Target, a YlxR domain-containing protein from Mycobacteriales (possibly a single domain of it): MIQRKPSAMAHGRPDIPCGPVRTCVGCRKRELAVELLRVVAESTGNGNYAVIVDTARGLPGRGAWLHPVPQCVQQAIRRRAFTRALRITGSPDISAVVEHIGGLDVPGPPSNRTGSKEHEHTVKSR

Starting binder, a nanobody: QVQLVESGGGLVQVGGSLRLSCVVSGSTSDILLMGWYRQAPGKRREMVADILFDGTTKYAGSVKGRFTISRDNAKKTSYLQMNNVKPEDTGVYYCRLISDFSYWGQGTQVTVSS

Predicted complex (target, then binder):
Amino acid sequence: MIQRKPSAMAHGRPDIPCGPVRTCVGCRKRELAVELLRVVAESTGNGNYAVIVDTARGLPGRGAWLHPVPQCVQQAIRRRAFTRALRITGSPDISAVVEHIGGLDVPGPPSNRTGSKEHEHTVKSR
Amino acid sequence: QVQLVESGGGLVQVGGSLRLSCVVSGSTSDILLMGWYRQAPGKRREMVADILFDGTTKYAGSVKGRFTISRDNAKKTSYLQMNNVKPEDTGVYYCRLISDFSYWGQGTQVTVSS
């Protein structure tokens, strides 16, 4: 027996997504906050800033939100959206955001497999 | 399919210079970062230099002032200019890129002879 959900769900307008909603500063689309990366500004002295990743969402201060994908990072940089959303000036260091996107491939003992390494090709390292 | 091809490695005398190149081939349009890492025998792979798509650079302290990273976005190429090389610069140098994923090259050997 196929359980059909009634079309009555079309009556719930406007739909309120479950949980907080934020706007991605890259693509400008609204998204559940759980799907977005929160970042904050950190002063590095002399009027300079870094954009740091707030994984636990506990860092104080104004936050900006974005999809953790390269396209949204590039759009945010091109539009100076980090500067605008975080209420800072200049060209902030966004390297921490980029490393987070790449999954931070921390170097360890290399491995030898197609496209990636997790251990040495040779066994000399053991 | 993305491939990274390093070139320019080899033997160089202490105090000399060498230029490494990394060409990206295949379909990737959103390269956020190109970088260079190195690994000496028996050591962990370490970051040497990174360059973002907007030209922003970052260097390991051990190479700052001696090495320069650059990129040509049109050619999808990054360069590592190594000046005033030291024996501790010996190792296998790996090109890295970040786009939709992190990608690595196969490495090119740099050997600094005294």
């Amino acid at each position: 027996m196929i359980q059909r959900k009634p079309s009555a769900m079309a009556h719930g307008r406007p739909d309120i997504p479950c949980g907080p909603v934020r706007t991605c500063v890259g693509c400008r689309k609204r998204e559940l906050a759980v799907e977005l990366l929160r970042v904050v500004a950190e002063s590095t002295g002399n009027g300079n800033y870094a954009v740091i990743v707030d994984t636990a969402r506990g860092l104080p201060g104004r936050g900006a939100w974005l999809h953790p994908v390269p396209q949204c990072v590039q759009q945010a940089i091109r539009r100076r959206a980090f500067t605008r959303a975080l209420r800072i000036t200049g060209s902030p260091d966004i390297s921490a955001v980029v490393e987070h996107i790449g999954g931070l491939d921390v170097p360890g003992p290399p491995s030898n497999r197609t496209g990636s390494k997790e251990h040495e090709h040779t066994v000399k390292s053991r | 399919q993305v491939q990274l091809v390093e070139s320019g490695g080899g033997l160089v005398q202490v105090g000399g210079s060498l230029r490494l190149s990394c060409v990206v081939s295949g379909s990737t349009s959103d390269i956020l970062l190109m970088g260079w890492y190195r690994q000496a025998p028996g050591k962990r792979r370490e970051m040497v230099a990174d360059i973002l798509f907007d030209g922003t650079t970052k260097y390991a302290g051990s190479v700052k002032g001696r090495f320069t990273i650059s990129r040509d976005n049109a050619k999808k190429t990054s360069y590592l200019q190594m000046n005033n090389v030291k024996p501790e610069d010996t190792g296998v140098y790996y090109c890295r890129l970040i786009s939709d994923f992190s990608y690595w090259g196969q490495g090119t050997q740099v050997t600094v002879s005294s």

The site centers on two helical stretches of the target, Pro70 to Ile77 and Ser95 to Gly102. Numbering runs sequentially along each chain and follows no antibody scheme. The binder's CDR1 and CDR2 loops lay Leu32, Leu33, Leu52 and Phe53 on a largely nonpolar surface that includes target Pro70, Val73, Ile77, Ile94, Val98 and Ile101. From CDR3, Ile98 rests on the second helix and Arg96 forms a salt bridge with target Glu99.

All structures and binding effects here come from computation, not measurement. Each trial modifies the best design so far, called the reference, and is compared with it.

In trial 1, putting threonine in place of Leu33 should make binding much weaker. This CDR1 leucine leans on target Val98, and the variant has no reliable pose. Threonine is shorter and more polar, so it may cover the valine poorly.

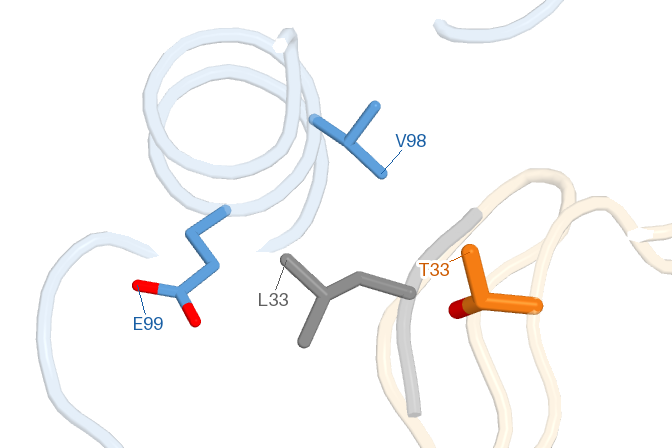
Threonine (orange) in place of binder Leu33 (gray), with target Val98 and Glu99 in blue. These views use one predicted model apiece and draw its polar contacts as dashes; a bond that most other predictions lack is treated as absent in the text.

Trial 2 puts lysine in place of Asp50 in CDR2. All told, the variant is predicted to bind far more weakly. The aspartate lies near target Glu99, a like charge, so a positive side chain looks attractive on paper. Yet no dependable pose emerges, and the contacts do not explain the loss.

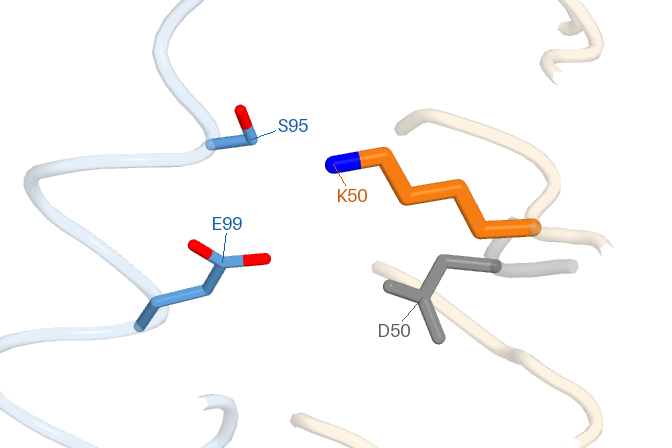
Lysine in place of binder Asp50, with target Ser95 and Glu99.

In trial 3, asparagine in place of Asp100 sharply lowers predicted binding. This CDR3 aspartate only grazes target Pro70, too little contact to account for the result, and the variant cannot be placed with confidence. Asparagine is similar in size but neutral, so the charge may matter, perhaps to the loop's shape.

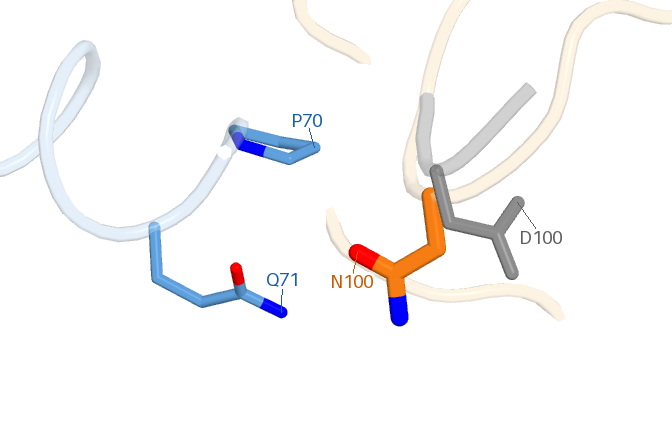
Asparagine in place of binder Asp100, overlaid on the reference pose, with target Pro70 and Gln71.

The substitution in trial 4 is isoleucine in place of Leu33. The binder's modelled hold on the target is much looser. Leucine's contact with target Val98 gives way to an uncertain pose. Isoleucine is just as large and nonpolar but branches nearer the backbone, suggesting that shape matters here.

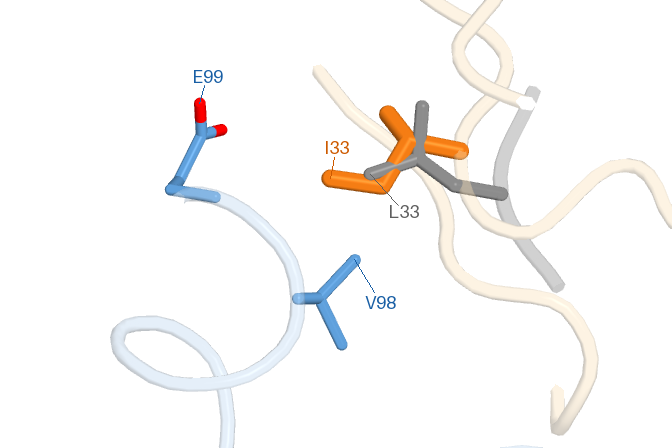
Isoleucine in place of binder Leu33, with target Val98 and Glu99.

Trial 5 combines tyrosine in place of Phe53 with arginine in place of Ser99. By the model's reckoning, this is a far weaker binder than the reference. Binder Phe53 lies against target Gln74 and Ile77, while Ser99 in CDR3 skims target Pro70 and Ile101. The added hydroxyl or the bulky charge could suit these mostly nonpolar neighbors badly, but the pose is unresolved and the effects cannot be separated.

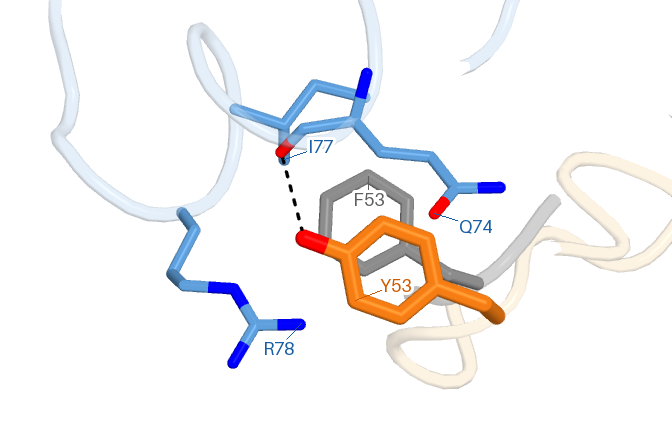
Tyrosine in place of binder Phe53, with target Gln74, Ile77 and Arg78.

For trial 6, arginine in place of Leu32, the computed effect on binding is strongly unfavorable. The leucine nestles between the helices, among target Pro70, Val73, Gln74, Val98 and Ile101. The variant finds no convincing pose, plausibly because a long, charged side chain is costly to bury there.

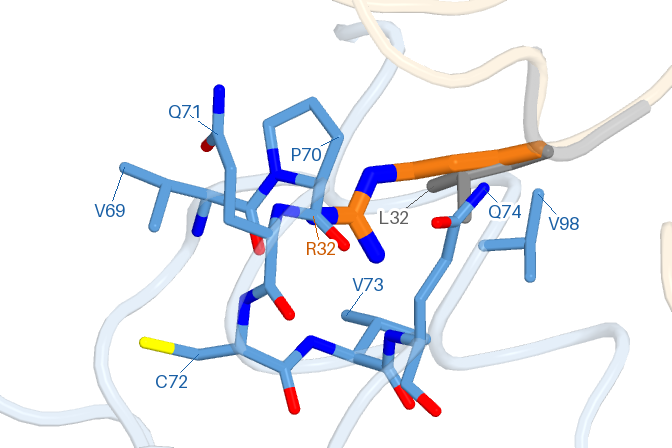
Arginine in place of binder Leu32, overlaid on the reference pose, with target residues including Pro70, Val73, Gln74 and Val98.

In trial 7, introducing phenylalanine in place of Ile98 and arginine in place of Ser102 should make binding much weaker. In the reference, binder Ile98 covers target Val98, Glu99 and Gly102, and binder Ser102 hydrogen-bonds to that glycine's backbone. Larger side chains may crowd this close approach of CDR3, though there is no trustworthy pose to check.

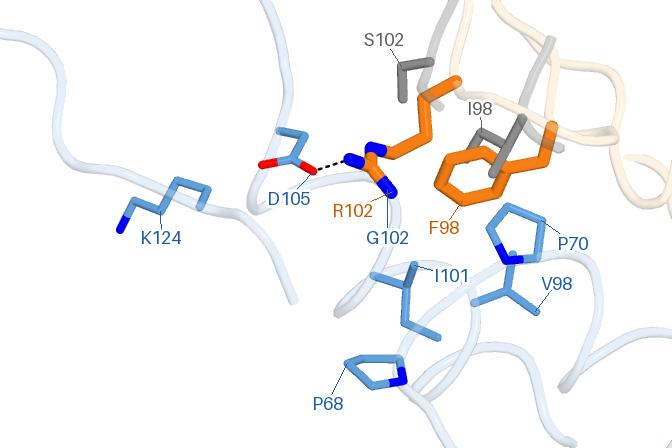
Phenylalanine in place of binder Ile98 and arginine in place of Ser102, with target residues including Val98, Ile101, Gly102 and Asp105.

Trial 8 has valine in place of Leu32 and glutamate in place of Asp50. Overall, the variant is expected to bind more weakly, and its placement is uncertain. Valine may not reach as far between the helices, while glutamate could bring its negative charge nearer target Glu99. Either might be responsible.

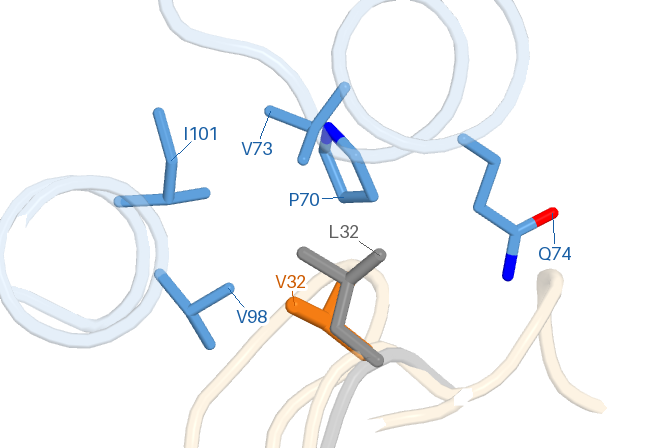
Valine in place of binder Leu32, overlaid on the reference pose, with target Pro70, Val73, Gln74, Val98 and Ile101.

In trial 9, tryptophan in place of Leu32 greatly lowers computed binding. No clear pose replaces the leucine's fit against target Val73, Val98 and their neighbors. Tryptophan offers ample nonpolar surface, but its rigid rings are probably too big for the space.

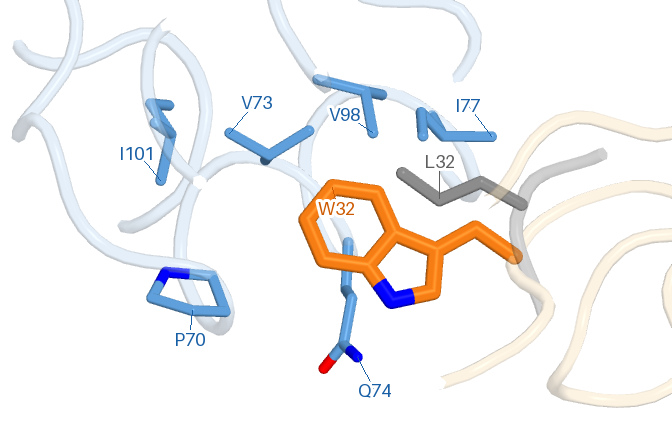
Tryptophan in place of binder Leu32, with target Pro70, Val73, Gln74, Ile77, Val98 and Ile101.

The substitutions in trial 10 are serine in place of Leu32 and tyrosine in place of Phe53. The predicted hold is far looser, with no settled pose. Small, polar serine would give up much of leucine's packing, and tyrosine adds a hydroxyl near target Gln74 and Ile77. Both variants with this tyrosine fare badly, but neither isolates it. The starting design remains the reference.

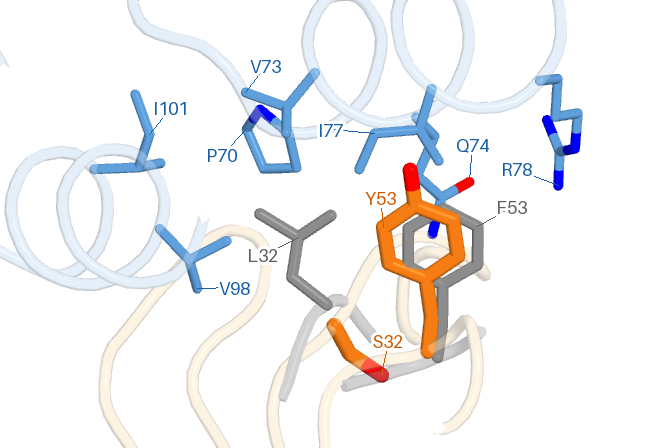
Serine in place of binder Leu32 and tyrosine in place of Phe53, overlaid on the reference pose, with target residues including Val73, Gln74, Ile77 and Val98.

Trial 11 pairs arginine in place of Lys58 with arginine in place of Phe101. The model rates this a far stronger binder than the reference. In CDR2, Lys58 hydrogen-bonds to target Ser95, whereas Arg58 rests against that serine and forms a salt bridge with target Glu99. In CDR3, Phe101 has no lasting target contact, and Arg101 just brushes target Ile101 and Gly102. The pose adjusts, and binder Ile98 gains contact with target Ile101.

Arginine's long reach and broad charged tip suit a carboxylate, making the salt bridge a plausible contributor, but neither substitution is tested alone. Both carry forward in the new reference.

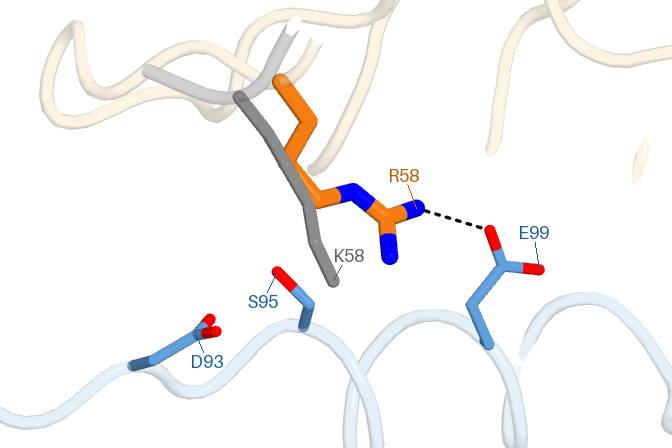
Arginine in place of binder Lys58, with target Asp93, Ser95 and Glu99.

For trial 12, methionine in place of Leu33 with lysine in place of Asp50, the predicted effect on binding is strongly unfavorable. The lysine does form a salt bridge with target Glu99, but the methionine fails to keep leucine's contact with target Val98. As the binder moves, its Leu52 leaves target Ile94 and its Ser102 loses a backbone-to-backbone hydrogen bond with target Gly102. The new charge pair apparently cannot offset these losses. Methionine need not be the sole cause, since the lysine fares badly alone in trial 2.

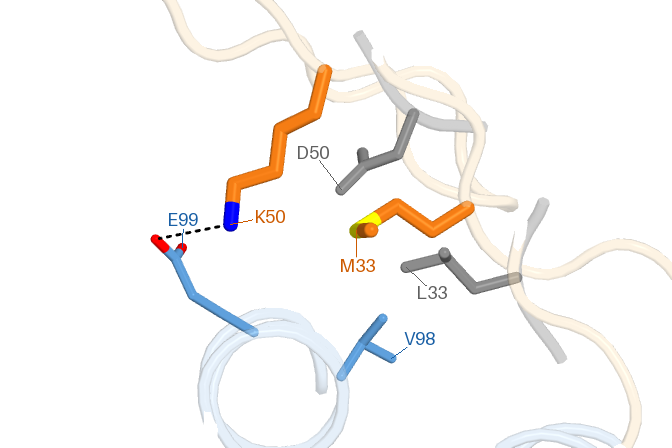
Methionine in place of binder Leu33 and lysine in place of Asp50, with target Val98 and Glu99.

In trial 13, putting tyrosine in place of Ser99 should make binding weaker. Like serine, the tyrosine only skims target Pro70 and Ile101, adding a faint touch on target Gln71. The pose changes, separating binder Asp30 from target Gln74 and binder Ile98 from target Glu99. The ring seems to displace existing packing while supplying little of its own.

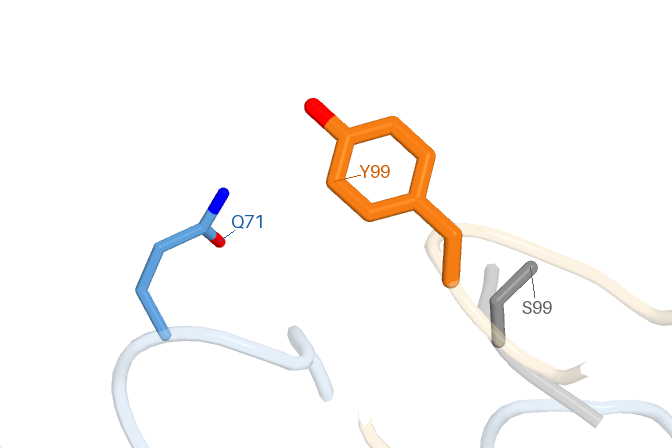
Tyrosine in place of binder Ser99, with target Gln71.

Trial 14 puts glycine in place of Ser102. All told, predicted binding is about the same. The backbone-to-backbone hydrogen bond with target Gly102 survives, while serine's additional hydrogen bond and packing there disappear. In the shifted pose, target Glu99 also loses its salt bridge with binder Arg96 and its contact with binder Ile98. The serine side chain appears dispensable, though the contacts do not explain why these losses cost so little. The reference keeps serine.

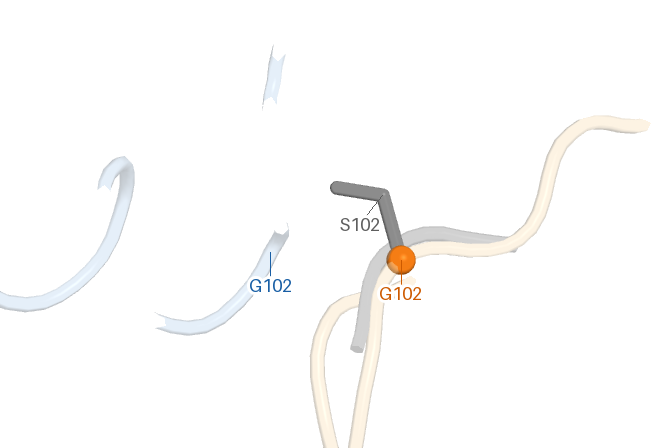
Glycine in place of binder Ser102, with the reference binder overlaid on the new pose and target Gly102 shown.

In trial 15, phenylalanine in place of Ile98, now by itself, sharply lowers modelled binding. The ring retains contact with target Val98, Ile101 and Gly102 but trades Glu99 for Pro70. The binder shifts, its Asp30 leaves target Gln74, and its Ser102 loses both packing and the backbone-to-backbone bond with target Gly102. The bulkier side chain may keep CDR3 from seating properly.

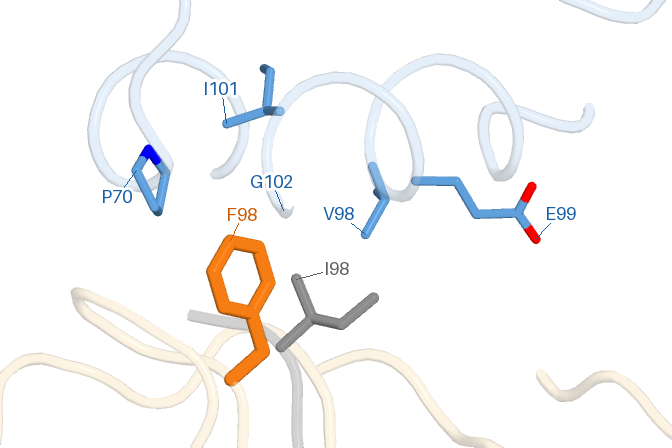
Phenylalanine in place of binder Ile98, with target Pro70, Val98, Glu99, Ile101 and Gly102.

The substitution in trial 16 is leucine in place of Ile98. The expected hold on the target is much looser. Leucine reaches target Pro70 and keeps Gly102 but gives up Val98, Glu99 and Ile101. Again the pose moves, costing binder Asp30 its packing and binder Ser102 its backbone-to-backbone bond. Binder Asp50 moves away from the like charge of target Glu99, evidently without making up the difference. As at binder position 33, branching seems to matter even at equal size.

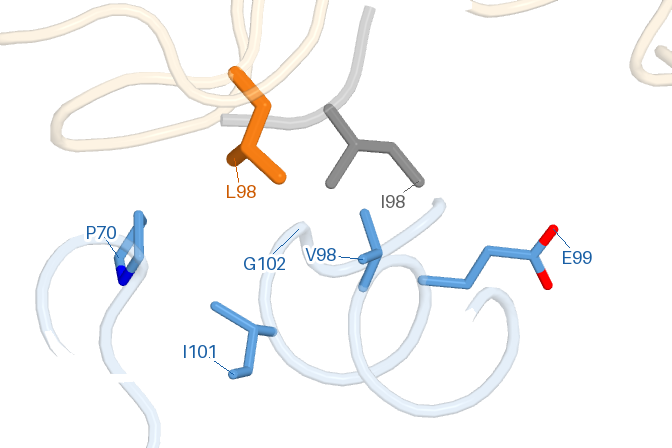
Leucine in place of binder Ile98, with target Pro70, Val98, Glu99, Ile101 and Gly102.

Trial 17 puts isoleucine in place of Asp30 in CDR1. By the model's reckoning, the variant is a stronger binder than the reference. Aspartate lies against target Gln74 alone, whereas isoleucine, in a shifted pose, also covers target Pro70 and Gln71. A nonpolar side chain probably suits the proline ring and the glutamines' carbon stems better than a carboxylate that prefers water. The substitution is kept.

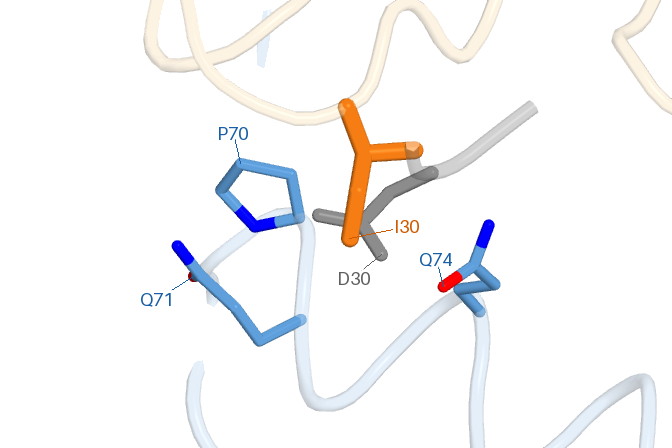
Isoleucine in place of binder Asp30, with target Pro70, Gln71 and Gln74.

The best design overall has isoleucine in place of Asp30, arginine in place of Lys58 and arginine in place of Phe101. It is predicted to bind far more strongly than the starting design, with a confidently modelled interface.

Final binder: QVQLVESGGGLVQVGGSLRLSCVVSGSTSIILLMGWYRQAPGKRREMVADILFDGTTRYAGSVKGRFTISRDNAKKTSYLQMNNVKPEDTGVYYCRLISDRSYWGQGTQVTVSS

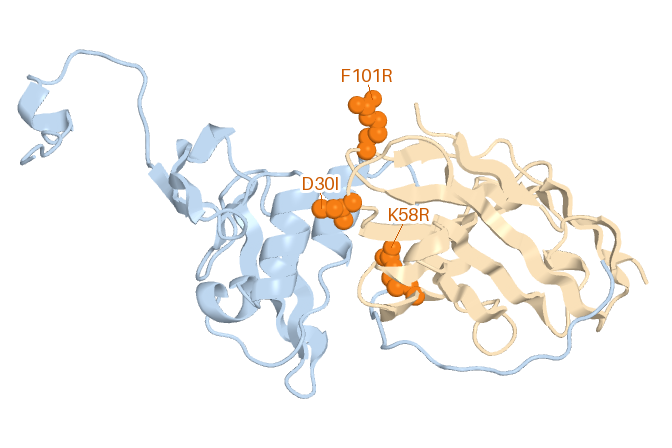
The whole final complex, with the target pale blue, the binder pale orange and side chains that differ from the start as orange spheres.

Against this target, the predictions favor closely fitted nonpolar side chains across both helices. Binder Ile30 covers target Pro70, Gln71 and Gln74, while binder Leu32 spans target Pro70, Val73 and Val98. Binder Leu33, Leu52 and Ile98 converge on target Val98, and binder Phe53 lies on target Gln74 and Ile77. The framework adds Tyr37 and Trp104 against target Val106.

They also favor arginines at binder positions 58 and 101, taken as a pair. Binder Arg58 joins Arg96 in pairing with target Glu99, despite lying near target Arg113. At binder position 102, either serine or glycine can hydrogen-bond to the backbone of target Gly102.

The predictions discourage changing the size or branching of binder Leu32, Leu33 and Ile98, even conservatively, as well as adding bulk at Ser99 or using asparagine in place of Asp100. They also favor leaving binder Asp50 alone: it sits beside a like charge, yet every variant that replaces it is predicted to bind more weakly.